# Mutating a nanobody against a Bosea anti-sigma factor

The target was an anti-sigma factor from an unclassified Bosea, possibly a single domain of it: MTGSARDTLLARDLLSAHLRSLQQESPIQVASSDAHTVKPWFAGKVDFSPEVRDLAAQGYPLLGGRLDTIAGRRVGVLVYKRRLHLINVFAWASDAPDTAPALTKRNGYNLLSWTRGGVVYTAVSDLDGDELKQLSQML

The starting nanobody, numbered sequentially along its chain: QVQLVESGGGLVQSGDSLRLSCTASGRITRFNIMGWYRQAPGKRRELVADIFTRNVADYADSVKGRFTISRDNTKDTVYLQMNSLKPEDTAVYYCNAHLFSRNASYWGKGTQVTVSS

Here is the predicted structure of the unmutated complex.
Amino acid sequence: MTGSARDTLLARDLLSAHLRSLQQESPIQVASSDAHTVKPWFAGKVDFSPEVRDLAAQGYPLLGGRLDTIAGRRVGVLVYKRRLHLINVFAWASDAPDTAPALTKRNGYNLLSWTRGGVVYTAVSDLDGDELKQLSQML
Amino acid sequence: QVQLVESGGGLVQSGDSLRLSCTASGRITRFNIMGWYRQAPGKRRELVADIFTRNVADYADSVKGRFTISRDNTKDTVYLQMNSLKPEDTAVYYCNAHLFSRNASYWGKGTQVTVSS
Repeated sequence: MTGSARDTLLARDLLSAHLRSLQQESPIQVASSDAHTVKPWFAGKVDFSPEVRDLAAQGYPLLGGRLDTIAGRRVGVLVYKRRLHLINVFAWASDAPDTAPALTKRNGYNLLSWTRGGVVYTAVSDLDGDELKQLSQML
Repeated sequence: QVQLVESGGGLVQSGDSLRLSCTASGRITRFNIMGWYRQAPGKRRELVADIFTRNVADYADSVKGRFTISRDNTKDTVYLQMNSLKPEDTAVYYCNAHLFSRNASYWGKGTQVTVSS
């Protein structure tokens, strides 16, 4: 499978997971705005430690975390909101080098991906792309 | 259609407390976010506090430590406890309920809170 075909399938899976979360009563499994509660919750559940911050003072309150499956792989999800927009930040371990955030648009949703410290993050939301980039800069 | 009815507003003095209530015509557990917004004359409507599913709450900086949002699912009601009220808190307070799946907000008609010096 080529890199472009893999990226297309990955984006489809990420958007699908985001859309499913919008249909659930609660898209979170650990319900907390406290990063010191959410970050350790991932221990033993995923093979990395995601960066977790409560950004309520910056207008991006942390709602909690969950586990999900993307392309057959268990991933961590950090759940934020901005005003009335839900933001899922999918995270998984990777050997890839650090990258700047890259924005892709699909079906009215923004997918913003970056790699930092051995973790790939992808934020998915219908929030404005510039505001989504602001979130990535503060994590 | 969901109806939201606010109550508990009034005229009070600086330093007083008030408790606002918002009762829904249906079950509040169907909504992802419920919250309180306020609008003072000549100003934009602003978030005061909201409560996400499983009771994760967020507050505007100007009210943090003084106001508390809570909900009672058995009464389908959301509350805003407002302590240490200031003249700057004078506004019409609106109840809001939001569904992510429909990207839809529902609003009450508002209740006036007036805080005199």

All structures and binding effects described here were computed, and none is an experimental result.

## CDR3 beside the target's leucines

The first candidate was N32K+F100W, and its predicted affinity was higher than the starting design's. Binder F100 had packed against target L22 and L86. Tryptophan kept the L86 contact and added a hydrogen bond to the backbone of target L84, something its ring NH allows and phenylalanine cannot offer. Binder K32 made no lasting contact, whereas N32 had grazed target Q24 and E25.

Nearby, binder F31 settled against target L22 and binder R30 gained packing and a backbone hydrogen bond with target E25, while binder F52 lost target P27. Tryptophan was the likelier source of the gain, though it was not tested alone. This candidate became the parent.

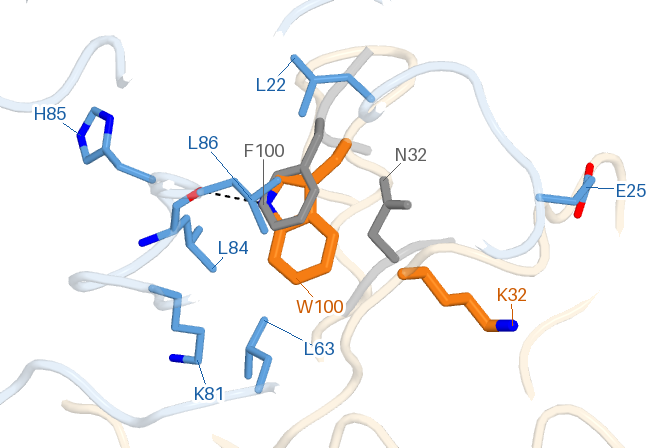
F100W and N32K near target L22, E25, L84 and L86, with old side chains in gray, new ones in orange and target residues in blue. Only one of the repeated predictions is pictured each time, with dashes for its possible hydrogen bonds; some don't hold up in repeat predictions, and the text doesn't count them.

## CDR1, CDR2 and the tip of CDR3

With R30Y+F31Y+D50N+D58N, computed binding went down sharply, and no reliable complex emerged. In the parent, binder R30 lay against target E25, and binder F31 against the nonpolar target residues L22, P27 and L86. In CDR2, D50 formed a salt bridge with target K81 and D58 rested on target P61. Asparagine cannot supply that bridge's negative charge, and Y31 brought a hydroxyl to a greasy patch. Either could have contributed.

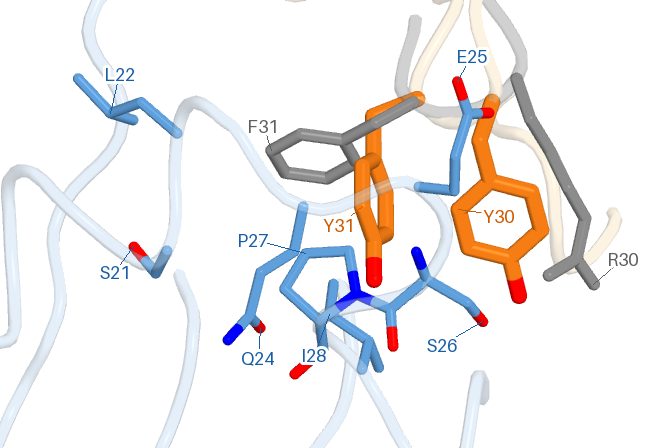
F31Y and R30Y laid onto the parent's pose, near target L22, E25 and P27.

T53V+S101A lowered predicted affinity. Binder T53 in CDR2 had only brushed target A31, and valine found no stable partner. In CDR3, S101 had packed on target Q23 and used its backbone to hydrogen-bond with target L22 and Q23. Alanine only skimmed those residues here, and binder R30 also lost its bond to target E25. Since alanine has the same backbone groups as serine, the change may have reflected loop placement more than the missing hydroxyl.

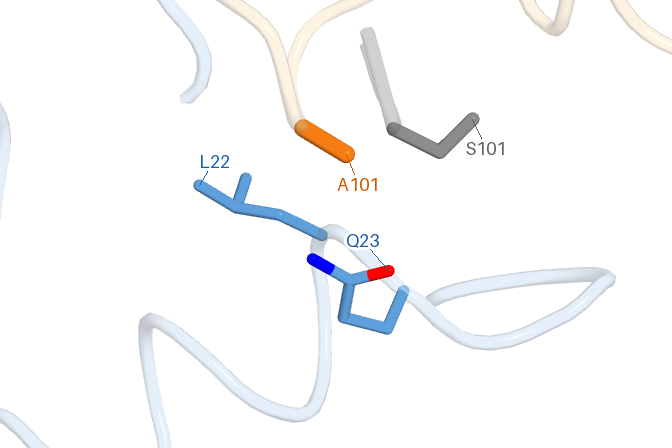
S101A beside target L22 and Q23.

The modelled interface deteriorated badly with F31L+I33V+D50V+T53V, which could not be placed with confidence. The mutations shrank binder F31, which had covered target L22, P27 and L86, and replaced the peripheral binder T53. They also altered both partners of target K81: binder I33, which packed against it, and binder D50, which balanced its charge. A lysine left among nonpolar groups was one plausible cost.

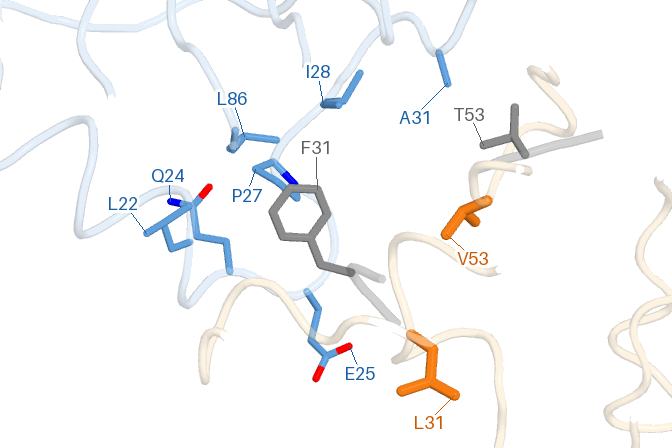
F31L and T53V overlaid on the parent's pose, with target L22, P27, A31 and L86.

T29I+R30Q+D58A+S105Y was predicted to be severely damaging, and its binding mode was uncertain. Binder T29 and S105 had sat at the margins, by target E25 and L84 respectively, and both became bulkier. Binder R30 lost its positive charge beside target E25, and binder D58 lost most of the side chain that had met target P61. No single cause could be separated out.

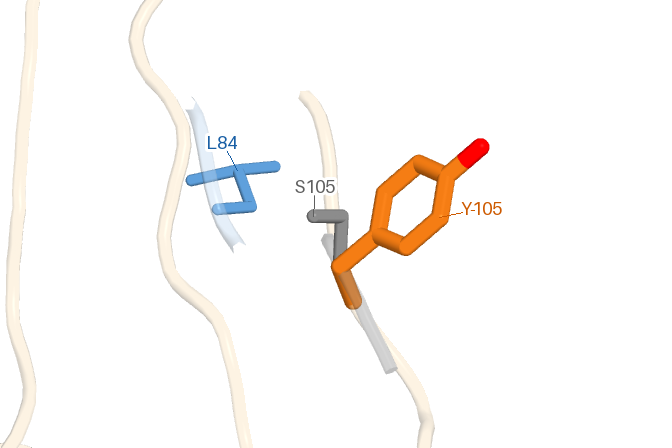
S105Y beside target L84, laid onto the parent's pose.

Computed binding also fell steeply for T29S+R30K+S101Y+S105H, again without a dependable structure. The two CDR1 mutations near target E25 were conservative, with K30 keeping the charge. The CDR3 mutations put rings in place of serines, at binder 105 near target L84 and at binder 101, where the backbone ran against target L22 and Q23. Such a close approach may have left little room for tyrosine.

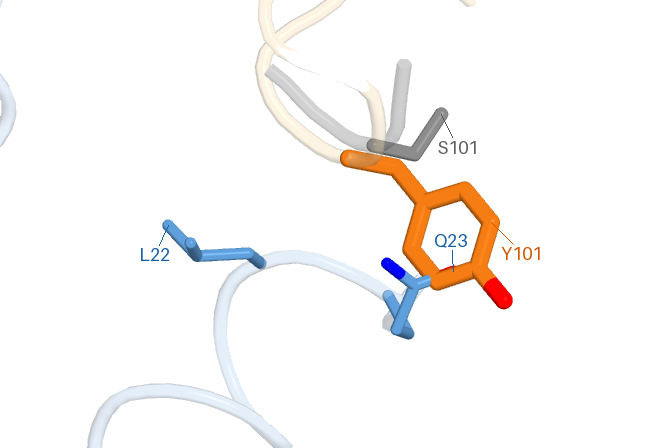
S101Y superimposed on the parent's pose, next to target L22 and Q23.

For R54G+S101A, predicted affinity was lower. This time binder A101 kept the backbone hydrogen bonds to target L22 and Q23 and the packing on Q23, so those contacts did not require serine. Binder R54 had held no consistent contact, and glycine just reached target A31. Binder R30 lost its hydrogen bond to target E25, but the contacts at the mutated positions did not explain the decline.

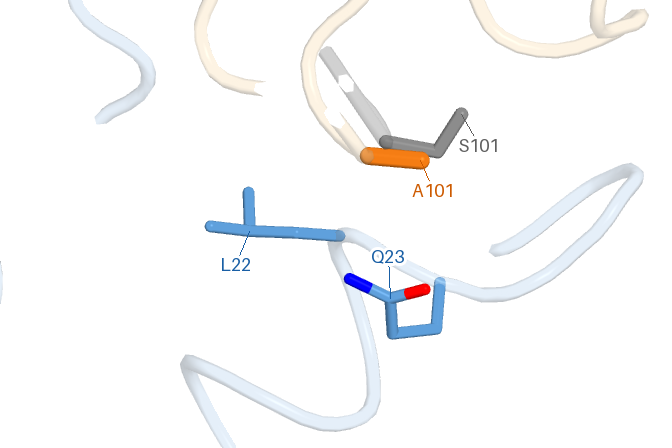
S101A with target L22 and Q23.

## The hydrophobic contacts and their neighbors

R30L+F52I+V56S+H98D sent computed binding far down. The nanobody adopted a different pose. In the parent, binder F52 had packed on target I28 and L63, binder V56 on target S32 and L63, and binder H98 on target L84. Now I52 met target L19 and N107, S56 hydrogen-bonded with target N107, and L30 had no regular partner in place of target E25.

Binder D98 lay against target R12 and bonded to target S16, but sat close to the like charge of target D13. These new contacts apparently did not make up for leaving the original patch.

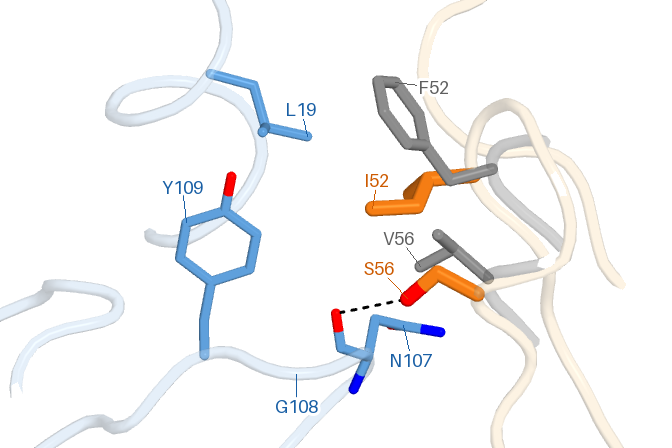
V56S and F52I near target L19, N107, G108 and Y109, with the old binder laid onto the new pose.

F31P+D58N+H98T+S101R was predicted to be highly damaging, and no trustworthy pose was found. It removed the binder's F31 ring from target L22, P27 and L86, and its H98 ring from target L84. It also neutralized binder D58 beside target P61 and put a long, charged side chain at binder 101, by target L22 and Q23. Lost packing and crowding were both possible explanations.

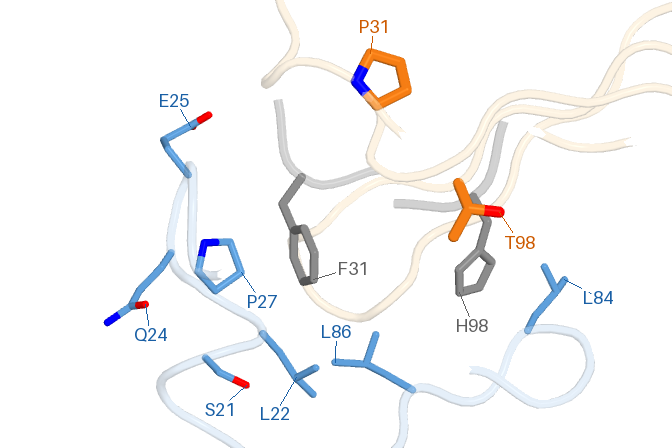
F31P and H98T placed on the parent's pose, near target L22, P27, L84 and L86.

Predicted affinity was much lower with F52L+S101T. Binder L52 still touched target L63 but no longer reached target I28, suggesting that the broad phenylalanine ring was needed to span them. Binder T101 packed on target L22 and Q23 without the backbone hydrogen bonds, perhaps because its branched side chain held the loop away. In CDR1, R30 lost its packing on target E25 and F31 lost target L22.

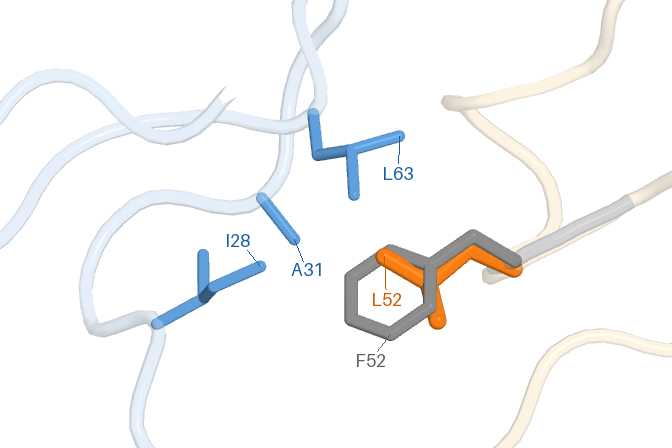
F52L among target I28, A31 and L63.

R30Y+S101N made the modelled interface deteriorate markedly. Binder Y30 gave up arginine's contacts with target E25 and only grazed target Q23. Binder N101 packed on Q23 but, like threonine, lacked the backbone hydrogen bonds. Binder F52 regained target P27, while binder F31 lost target L86. The pattern suggested that position 101 suited a small residue, although Y30 may have shared responsibility.

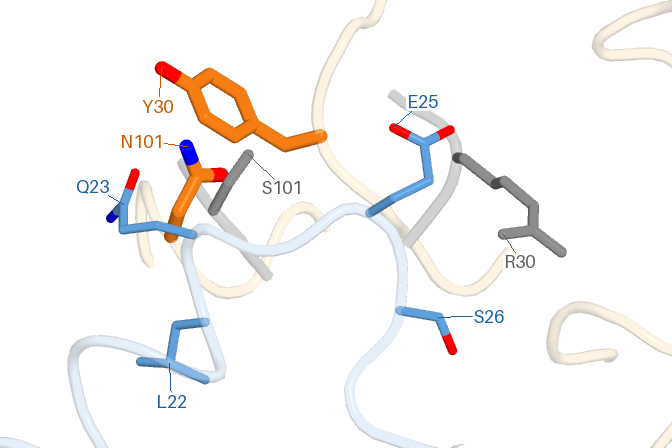
S101N and R30Y beside target L22, Q23, E25 and S26.

Computed binding dropped a long way with F31P+N55S+V56Y+D58N. Binder P31 kept target P27 but traded target L22 and L86 for the polar Q24 and E25, probably a poor exchange. In CDR2, S55 brushed target A31 as asparagine had, Y56 added target P61 to valine's contacts, and N58 largely withdrew from P61. Binder F52 picked up target P27, but the bond from binder R30 to target E25 and the packing of binder S101 on target Q23 disappeared.

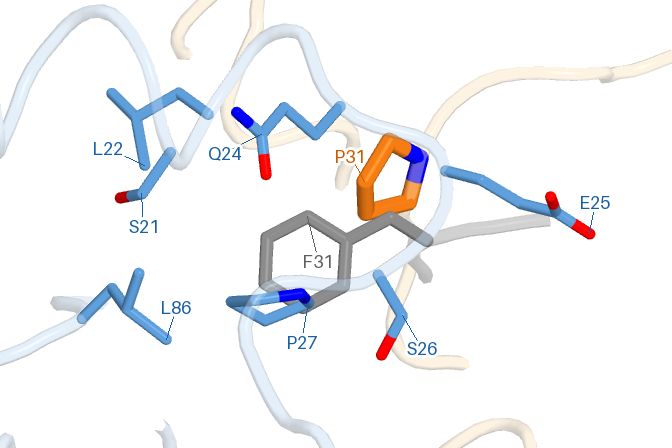
F31P with target L22, Q24, E25, P27 and L86.

## The CDR2 turn and the surface around target L84

K32N+T53V+N55G+S101A was predicted to be advantageous. Binder 32 returned to asparagine and remained without a steady contact. Binder V53 and G55 dropped the faint contacts with target A31, while binder A101 preserved serine's backbone bonds to target L22 and Q23.

The pose shifted, bringing binder I33 onto target L84, F52 onto target P27 and R54 onto target I28. Binder R30 left target E25, and binder F31 left target L22. T53V+S101A had lowered predicted affinity as a pair, so the gain seemed to depend on N55G, K32N or the combination. Glycine may have let the CDR2 turn settle differently. This candidate became the new parent.

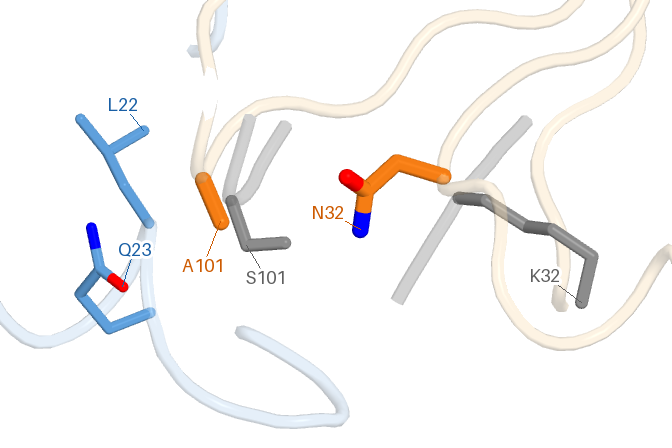
S101A and K32N, shown with target L22 and Q23.

With F52I+N96F+H98N+S105L, computed binding went down. In CDR3, F96 and L105 turned glancing contacts with target L84 into packing, and N98 kept histidine's contact there. Binder R30 gained a salt bridge with target E25, and binder R54 reached target S26. However, binder I52 held only target L63, losing target P27 and I28. As with leucine, the missing ring may have cost more than the other contacts returned.

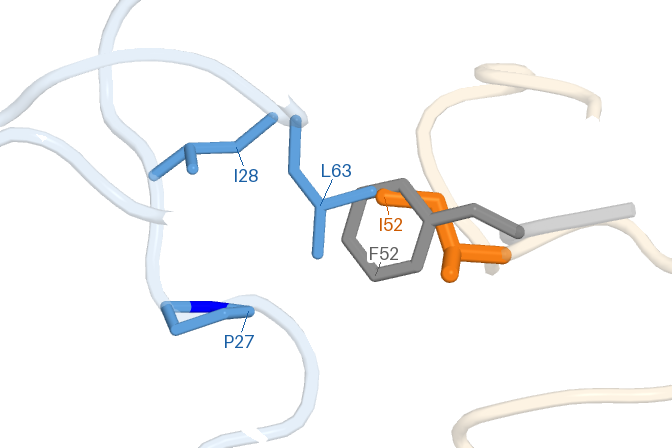
F52I beside target P27, I28 and L63.

## The partners of target K81 and L86

D50N+R54G+D58G+S105Q gave a far lower predicted affinity and no credible pose. In this parent, binder D50 and D58 both formed salt bridges with target K81, and D58 also packed on target P61. Removing both charges was a likely cause, though the candidate also deleted the binder R54 side chain from target I28 and enlarged binder 105 near target L84.

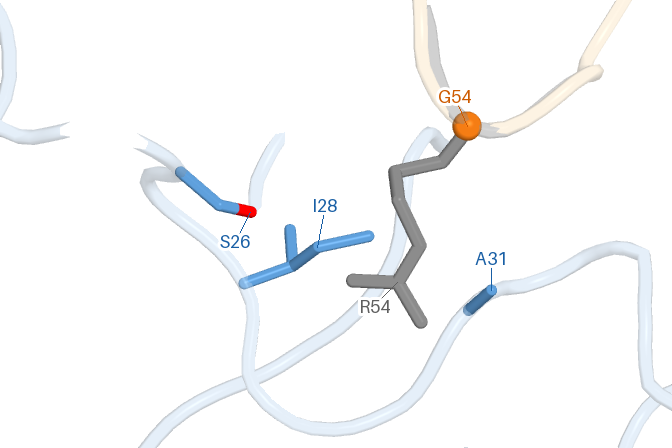
R54G laid onto the parent's pose, near target S26, I28 and A31.

D58Y+W100Y was predicted to be very damaging, leaving the complex poorly defined. Binder W100 had packed on target L22, P27 and L86 while hydrogen-bonding to the backbone of target L84. Tyrosine has a smaller ring system and holds its donor in a different place. At binder 58, it also replaced a charged partner of target K81 with a bulky neutral one. Either mutation could have accounted for the loss.

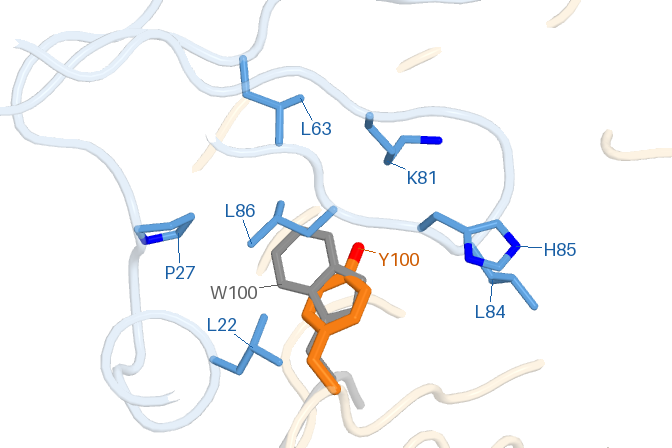
W100Y among target L22, P27, L84 and L86.

## What the target wants from a binder

The best design came from K32N+T53V+N55G+S101A. It differed from the start by T53V+N55G+F100W+S101A, with a much higher predicted affinity and a confidently modelled interface.

Its sequence: QVQLVESGGGLVQSGDSLRLSCTASGRITRFNIMGWYRQAPGKRRELVADIFVRGVADYADSVKGRFTISRDNTKDTVYLQMNSLKPEDTAVYYCNAHLWARNASYWGKGTQVTVSS

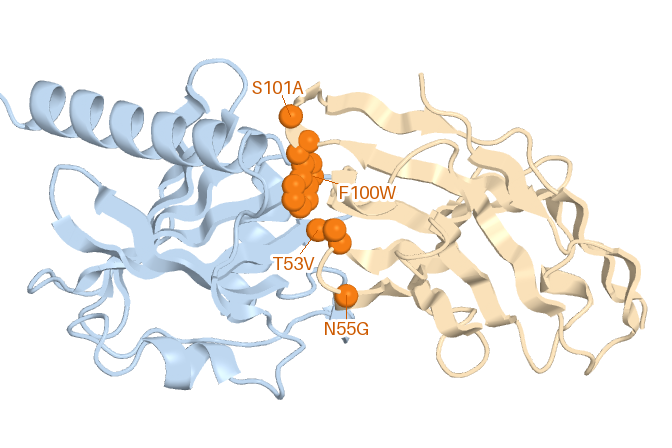
The final complex, with the target in pale blue, the binder in pale orange and side chains that differ from the start as orange spheres.

The predictions favored large aromatics on the target's nonpolar surface. Binder W100 covered target L22, P27 and L86 and bonded to the L84 backbone, while binder F52 spanned target P27, I28 and L63. Around them, binder V56 packed on target L63, R54 on target I28, and H98 and I33 on target L84.

They also favored acidic side chains at binder 50 and 58, paired with target K81, with binder I33 packed against the lysine. At binder 101, only serine and alanine were seen to keep the backbone bonds to target L22 and Q23.

The modelled results argued against aliphatic replacements for binder F52, removing the charge at D50 or D58, enlarging position 101, and replacing F31 or R30, even though R30's contact with target E25 proved dispensable. Every candidate changed several residues at once, so these preferences remain inferences from combinations.